Substitutions in a nanobody against a bacterial helix-turn-helix protein

The target is a DNA-binding helix-turn-helix protein from the Terrabacteria group.

Target sequence: MNKEEWYMKLGNSLFQARRKSGLSQEAVAEKLGVSRQTVSKWETDETVPDICQSKKMAVFYNMTLDDLIDFDLEQNKIQEIIEKRMNLWKKN

Starting nanobody, numbered sequentially along the chain: QVQLVESGGGLVQPRGSLRLSCAASGFTSSIDYMSWYRQAPGKEREMVSTINVRKGIINYSDSVKGRFTISRDNAKNTVYLHMNSLKPEDTAVYYCNANTDDEEPWGQGTQVTVSS

Co-folded model of the target and the binder:
């Protein structure tokens, strides 16, 4: 699994969680003290929220931090590690 | 300003099909997501389907998986919702929504009524 697959789902997970909560990007941005464009960049994977911002969003959306981030991040991370080890063995 | 115009709603028999269209115009920045939502009388607006425009990631609510398909015509900045195997519980006003760097506009909605 390549690096792009890791980032393809975090932004989408944040978007889906926010839309399910019924909050606009502007409303979330106001609650966090950031610009609406900052939230937009998180949802398009241009930037990544820090752990405190992520925890606050999880609270706003009435879910766990793990549910907010998506378990796919952990699965993709494990798969990326496996692929890197396989590629190193092939190189050698 | 981004404007979204939905069309294609109407009255249909159970197990029937409809195709909704949402044409986007007037945007000054790229569209990041396009989505369909619906709101039945007395209920909250709920997600039906979303598409991440750049990455092509598509999501469906469980209630429509296997029956509805979202697609996009990049050349016309139009998104479609192909609705098959319609049920009375699909009766709602269907709204198009877009997310850009600048705004999250909503369309005016199009009524879909599925009657027995």
């Amino acid at each position: 699994m390549n690096k792009e697959e890791w980032y393809m789902k975090l932004g989408n997970s944040l978007f889906q969680a926010r839309r399910k909560s019924g909050l606009s990007q502007e409303a979330v941005a106001e609650k966090l003290g950031v610009s609406r464009q900052t939230v937009s960049k998180w949802e398009t994977d241009e930037t990544v929220p820090d752990i405190c911002q992520s925890k606050k969003m999880a609270v706003f959306y009435n879910m766990t931090l793990d549910d907010l981030i998506d378990f796919d991040l952990e699965q993709n991370k494990i798969q990326e590690i496996i692929e890197k080890r396989m590629n190193l063995w092939k190189k050698n | 300003q981004v404007q979204l115009v939905e069309s294609g709603g109407g009255l249909v028999q159970p197990r029937g099909s409809l195709r909704l269209s949402c044409a986007a115009s007037g945007f000054t920045s790229s569209i990041d997501y396009m989505s369909w939502y619906r709101q039945a009388p007395g209920k909250e607006r709920e997600m039906v389907s979303t598409i991440n425009v750049r990455k092509g990631i598509i999501n469906y609510s469980d209630s429509v998986k296997g029956r509805f398909t979202i697609s996009r015509d990049n050349a016309k900045n139009t998104v479609y919702l192909h609705m098959n195997s319609l049920k009375p519980e699909d009766t709602a006003v269907y709204y198009c929504n877009a997310n850009t760097d600048d705004e999250e506009p909503w369309g005016q909605g199009t009524q879909v009524t599925v009657s027995s």

All structures and binding outcomes here are computed predictions, not measurements.

1. How do binder substitutions tyrosine 33 to leucine and glutamate 104 to asparagine affect predicted affinity? It decreases. In the parent sequence, the best design so far, Tyr33 in CDR1 packs against target Phe15 and Glu43 and hydrogen-bonds to the Glu43 backbone. Glu104 in CDR3 forms salt bridges with target Arg18 and Arg19. The mutant has no reliable binding pose, plausibly because it loses both ring and charge.

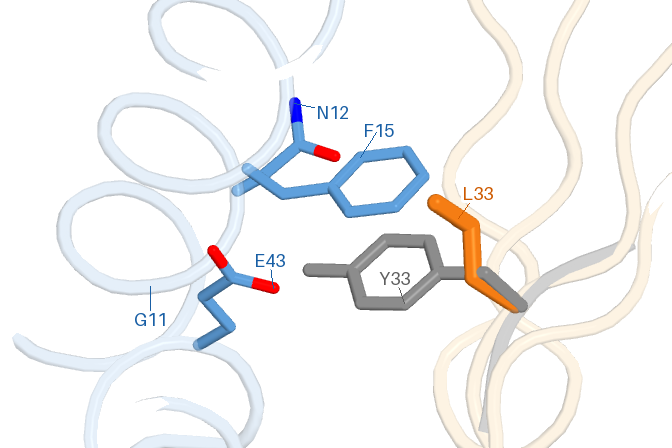
Leu33 overlaid on the parent pose near target Phe15 and Glu43, with the old side chain gray, the new orange and target residues blue. Only one of the repeated predictions is pictured each time, with dashes for its possible hydrogen bonds; the description keeps to bonds found in a majority of the models.

2. What do threonine 50 to tyrosine and aspartate 102 to asparagine do to predicted affinity? They leave it about the same, and neither is kept. In CDR2, Tyr50 retains threonine's contacts with target Phe15 and Gln16 and adds target Asn12. However, binder Asn59 loses its bond to Asn12, and position 102 loses its backbone bond to target Arg36. Gains and losses may cancel.

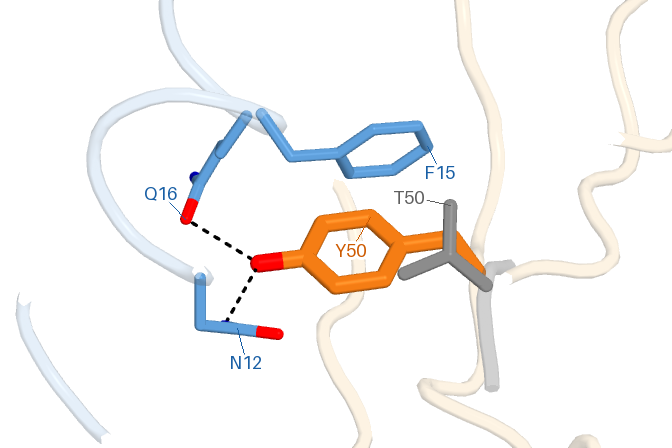
Threonine 50 to tyrosine, with target Asn12, Phe15 and Gln16.

3. Are tyrosine 33 to arginine and threonine 50 to tyrosine predicted to strengthen or weaken the complex? They weaken it, leaving no dependable pose. Since Tyr50 is tolerated in mutant 2, suspicion falls on Arg33, a flexible cation replacing the ring against target Phe15.

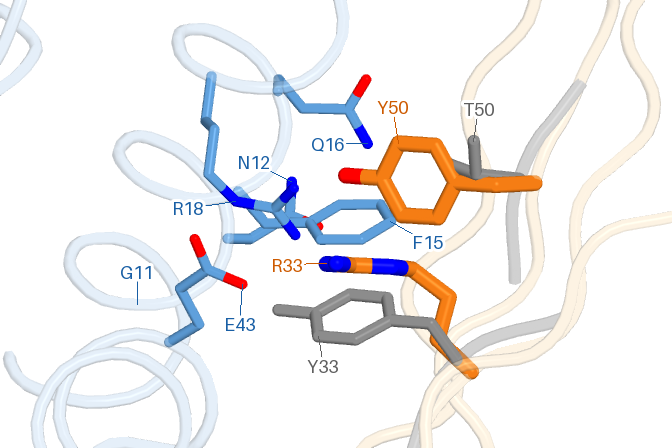
Arg33 and Tyr50 overlaid on the parent pose near target Asn12, Phe15 and Glu43.

4. Which is predicted to bind more tightly, the parent sequence or a mutant with lysine 55 to isoleucine and aspartate 101 to asparagine? The parent sequence; the mutant's placement is uncertain. Asn101 removes a negative charge near target Glu46, but Ile55 in CDR2 cannot keep lysine's salt bridge to target Asp45, which may matter more.

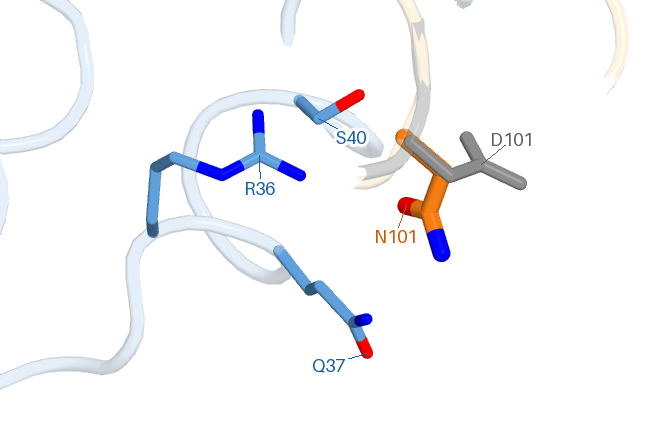
Asn101 overlaid on the parent pose near target Arg36, Gln37 and Ser40.

5. What effect do isoleucine 31 to proline and aspartate 101 to alanine have on computed affinity? None is discernible, so the parent sequence stays. Neither residue at CDR1 position 31 steadily touches the target. Ala101 still bonds to target Arg36 through its backbone, suggesting that the aspartate side chain is dispensable.

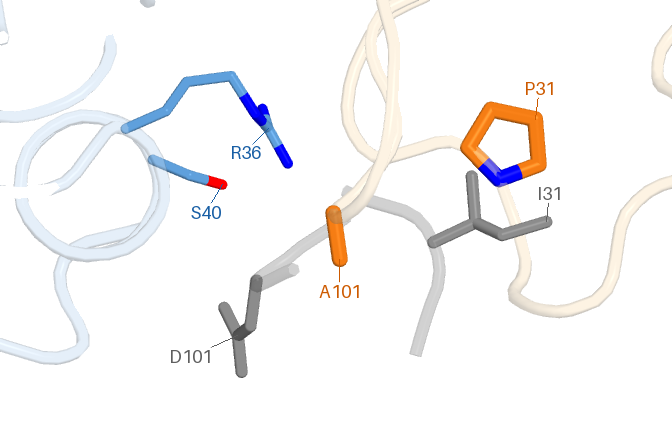
Isoleucine 31 to proline and aspartate 101 to alanine, with target Arg36 and Ser40.

6. What happens to predicted affinity with threonine 50 to leucine and asparagine 59 to serine? It falls, and no convincing pose emerges. Binder Thr50 hydrogen-bonds to target Gln16, and Asn59 in CDR2 to both Asn12 and Gln16. Leucine has no hydroxyl, and serine may be too short to bridge the two amides.

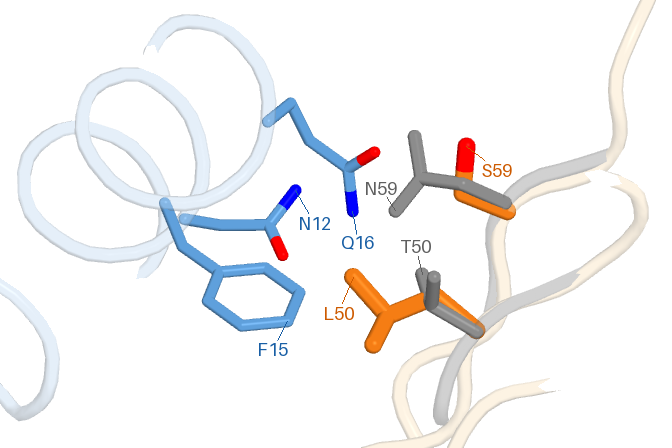
Leu50 and Ser59 overlaid on the parent pose near target Asn12, Phe15 and Gln16.

7. Do aspartate 32 to asparagine and glutamate 104 to glycine strengthen or weaken the modelled complex? They weaken it, and the pose becomes unreliable. Asp32 in CDR1 rests against target Thr44, as a similarly sized asparagine could. The likelier cost is Gly104, which cannot pair with target Arg18 and Arg19.

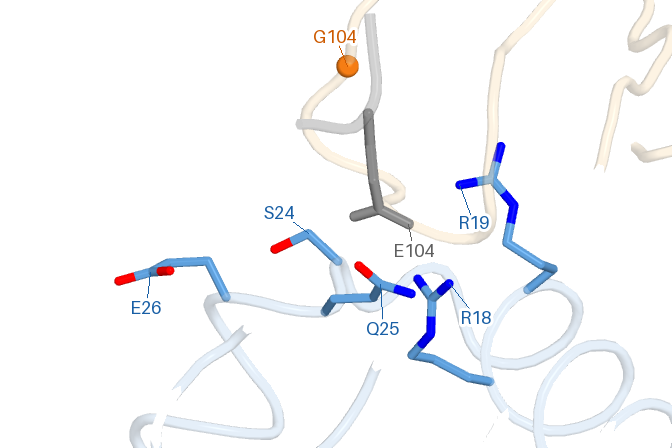
Gly104 overlaid on the parent pose near target Arg18, Arg19 and Gln25.

8. Which should bind more tightly in the predictions, the parent sequence or a mutant with serine 35 to glycine and aspartate 102 to threonine? The parent sequence; the mutant finds no clear pose. Ser35 in CDR1 only grazes target Phe15, and Asp102 holds target Arg36 through its backbone, so the contacts do not explain the loss.

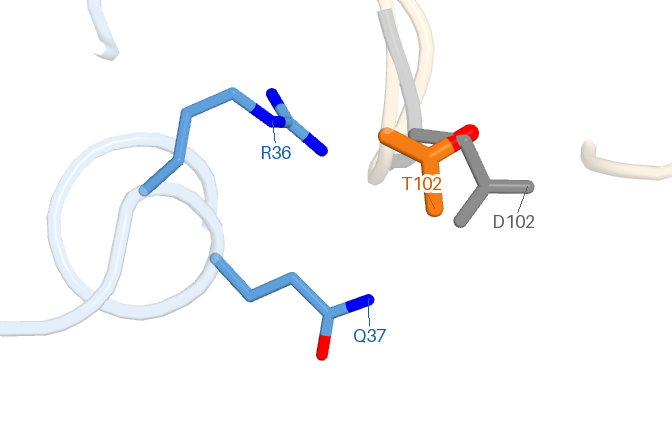
Thr102 overlaid on the parent pose near target Arg36 and Gln37.

9. How does predicted affinity respond to serine 35 to leucine and asparagine 59 to histidine? It decreases, with no trustworthy pose. Leucine may crowd the space beside target Phe15, or histidine may fit poorly where asparagine bonds to target Asn12 and Gln16.

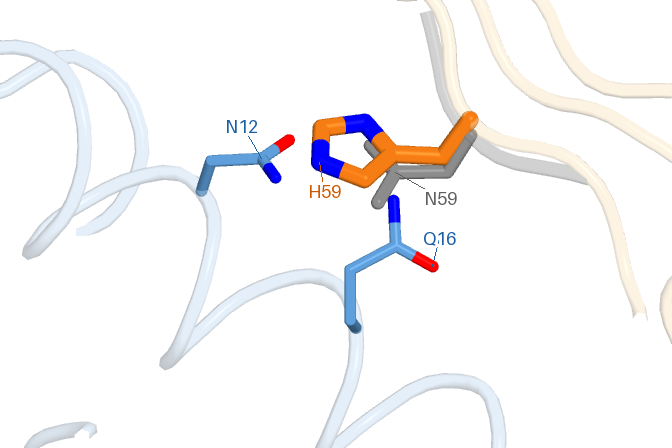
His59 overlaid on the parent pose near target Asn12 and Gln16.

10. What do tyrosine 33 to aspartate and threonine 50 to isoleucine do to computed affinity? They reduce it, leaving the binder's position unresolved. Asp33 would trade ring packing for a negative charge near target Glu43, while Ile50 lacks the hydroxyl that bonds to target Gln16. Either could hurt.

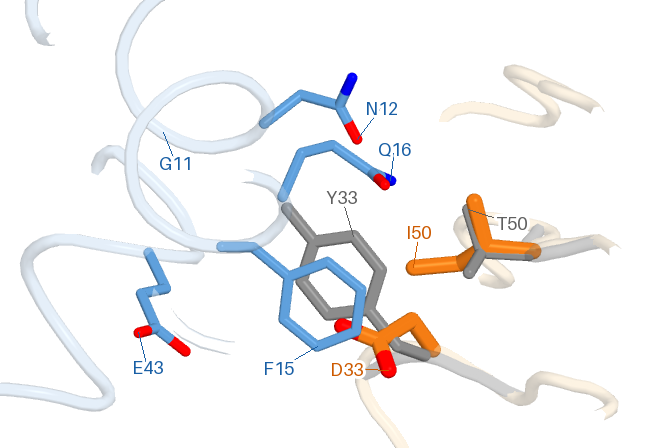
Asp33 and Ile50 overlaid on the parent pose near target Phe15, Gln16 and Glu43.

11. Is the predicted complex stronger or weaker with aspartate 32 to glutamine and tyrosine 33 to methionine? It is weaker, without a dependable pose. Methionine is hydrophobic but lacks tyrosine's flat ring and hydroxyl, which seem to suit target Phe15 and Glu43. The longer Gln32 beside target Thr44 may also contribute.

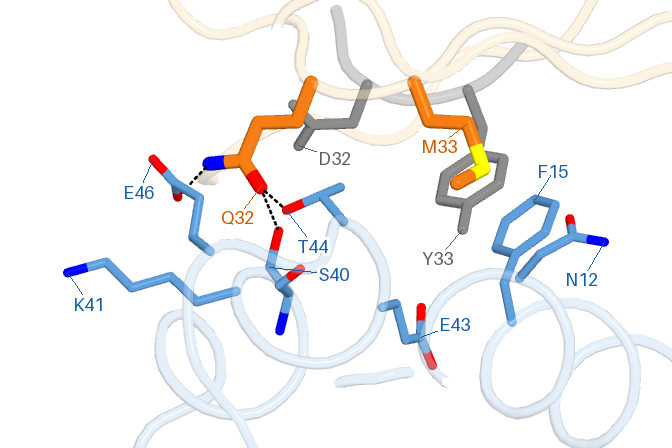
Aspartate 32 to glutamine and tyrosine 33 to methionine, with target Phe15, Glu43 and Thr44.

12. Which has the tighter predicted binding, the parent sequence or a mutant with asparagine 52 to glutamine and aspartate 102 to threonine? The mutant, which becomes the parent sequence. Gln52 in CDR2 brushes target Thr44, where asparagine had no steady contact, and Thr102 keeps the backbone bond to target Arg36. New hydrogen bonds join binder Asp32, Tyr33 and the Glu103 backbone to target Ser40, Asn12 and Arg36, respectively, suggesting better seating overall. Thr102 also appears in mutant 8, so its effect may depend on its partner.

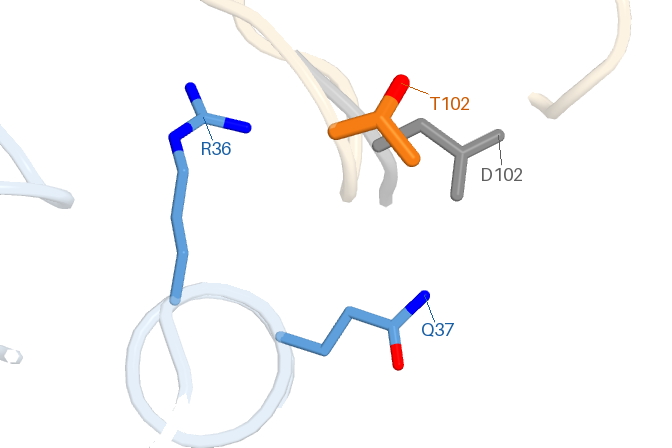
Aspartate 102 to threonine, with target Arg36 and Gln37.

13. What effect do threonine 50 to histidine and glutamate 104 to leucine have on predicted affinity? It decreases sharply, and no reliable pose remains. Leu104 offers no charge to target Arg18 and Arg19, while His50 may disturb threonine's contacts with target Phe15 and Gln16.

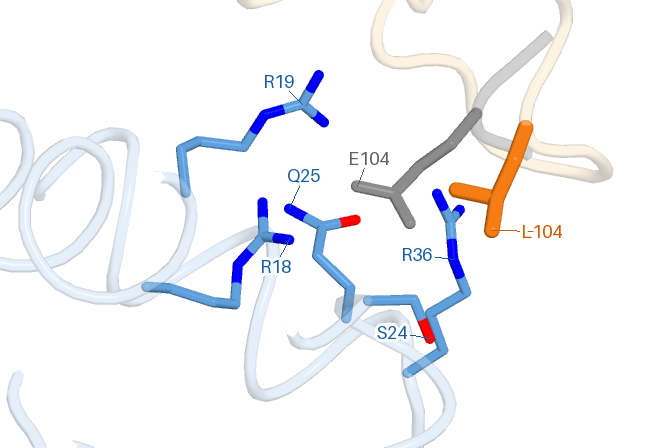
Leu104 overlaid on the parent pose near target Arg18, Arg19 and Gln25.

14. What happens to computed affinity with asparagine 59 to arginine and threonine 102 to tyrosine? It drops greatly, and the pose is uncertain. Asn59 in this parent sequence bonds to target Asn12, Gln16 and Asp72, an arrangement that arginine may overshoot. Bulky Tyr102 could also displace the loop from target Arg36.

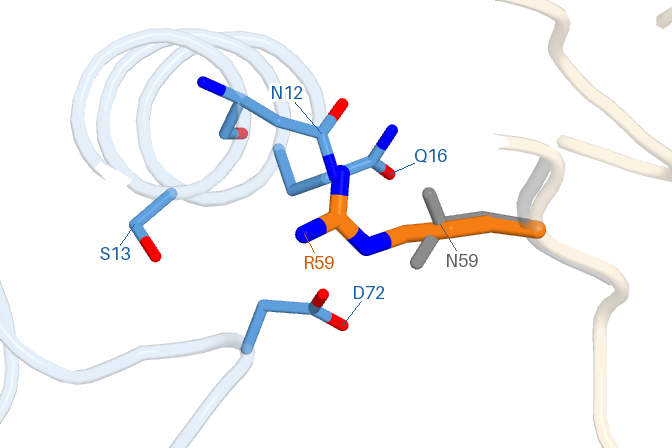
Arg59 overlaid on the parent pose near target Asn12, Gln16 and Asp72.

15. Do isoleucine 57 to threonine and asparagine 59 to threonine strengthen or weaken the predicted complex? They weaken it. Thr57 in CDR2 still touches target Asn12 but loses Lys9, and Thr59 keeps bonds to target Asn12 and Asp72 but not Gln16. Binder Arg54, Lys55 and Glu103 also lose contacts, so the shorter side chains appear to loosen the wider interface.

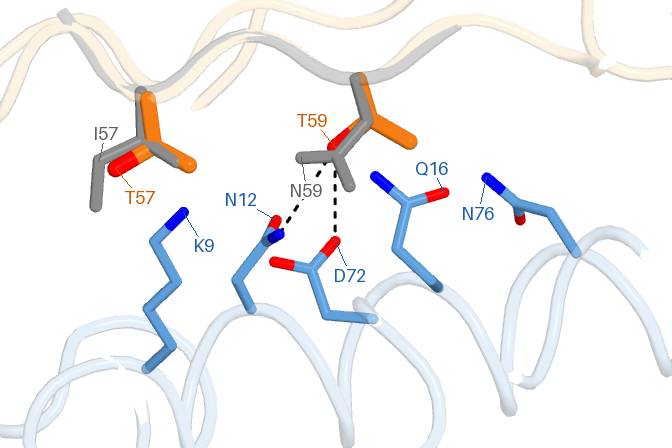
Thr57 and Thr59 with the parent overlaid on the new pose, near target Lys9, Asn12, Gln16 and Asp72.

16. Which is predicted to bind more tightly, the parent sequence or a mutant with arginine 54 to lysine and asparagine 99 to threonine? The mutant, by a wide margin, and it becomes the parent sequence. Thr99 in CDR3 packs against target Phe15, whereas Asn99 bonded to target Arg19. Lys54 in CDR2 gives up arginine's bond to the target Thr44 backbone. Threonine's methyl group may suit the aromatic ring, but the contacts do not account for so large a gain, and neither substitution is tested alone.

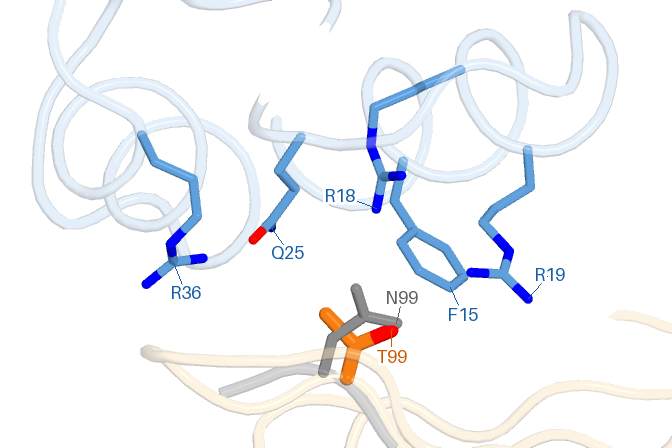
Asparagine 99 to threonine, with target Phe15, Arg18 and Arg19.

17. How do tyrosine 33 to aspartate and aspartate 101 to asparagine affect modelled affinity? It decreases greatly, with no credible pose. Tyr33 now bonds to the backbones of target Asn12 and Glu43 while packing against Phe15 and Glu43, a span aspartate cannot cover. Position 101 binds target Arg36 through its backbone, making Asp33 the likelier cause.

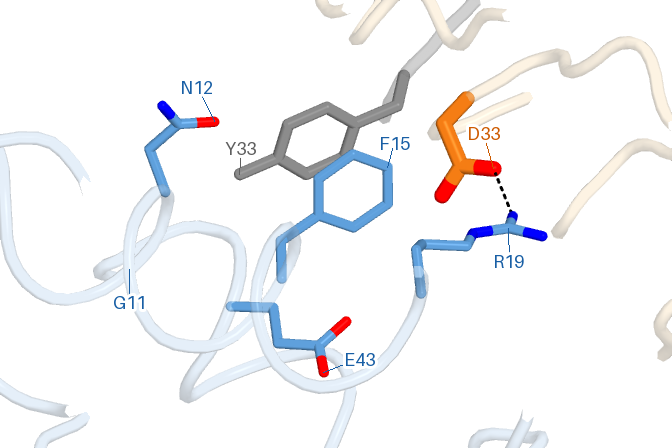
Tyrosine 33 to aspartate, with target Asn12, Phe15 and Glu43.

18. What do aspartate 32 to asparagine and methionine 34 to valine do to predicted affinity? They raise it, and both are kept. Asn32 still rests on target Thr44 but loses aspartate's bond to target Ser40. Neither residue at CDR1 position 34 steadily touches the target, so the contacts leave the gain unexplained.

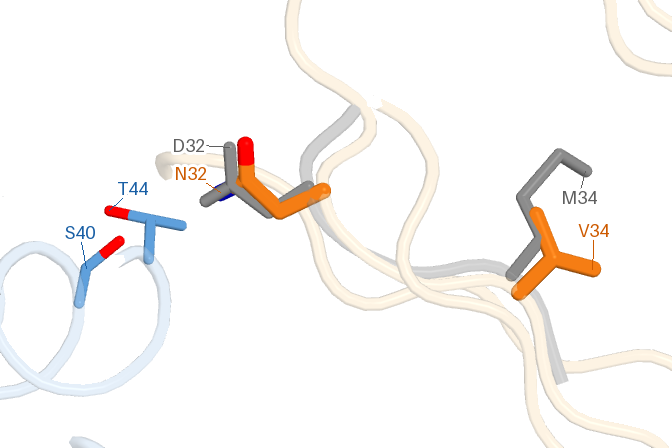
Aspartate 32 to asparagine and methionine 34 to valine, with target Ser40 and Thr44.

Mutant 18 is the best design overall, carrying Asn32, Val34, Gln52, Lys54, Thr99 and Thr102. It has a confidently modelled interface and is predicted to bind far better than the start.

Final sequence: QVQLVESGGGLVQPRGSLRLSCAASGFTSSINYVSWYRQAPGKEREMVSTIQVKKGIINYSDSVKGRFTISRDNAKNTVYLHMNSLKPEDTAVYYCNATTDTEEPWGQGTQVTVSS

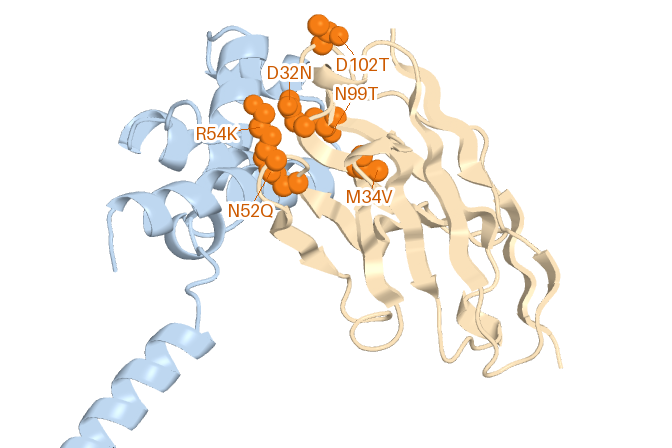
The final complex, with the target pale blue, the binder pale orange and side chains that differ from the start as orange spheres.

For this target, the predictions favor surrounding its Phe15 with the binder's aromatic Tyr33 and compact Thr50 and Thr99. Target Arg18 and Arg19 call for an acidic partner, Glu104, with binder Tyr37 and Asn97 also bonding to Arg19. In CDR2, the amide of Asn59 links target Asn12 and Gln16, hydrophobic Ile57 packs against Asn12, and positive Lys55 pairs with target Asp45. Binder positions 100 to 102 hold target Arg36 through their backbone, so loop shape seems to matter more there than charge.

The predictions argue against replacing Tyr33, Asn59 or Glu104, and more tentatively against changing Ser35 or Lys55, putting a nonpolar residue at 50, or adding bulk at 102. Because the substitutions come in pairs, each of these preferences remains an inference.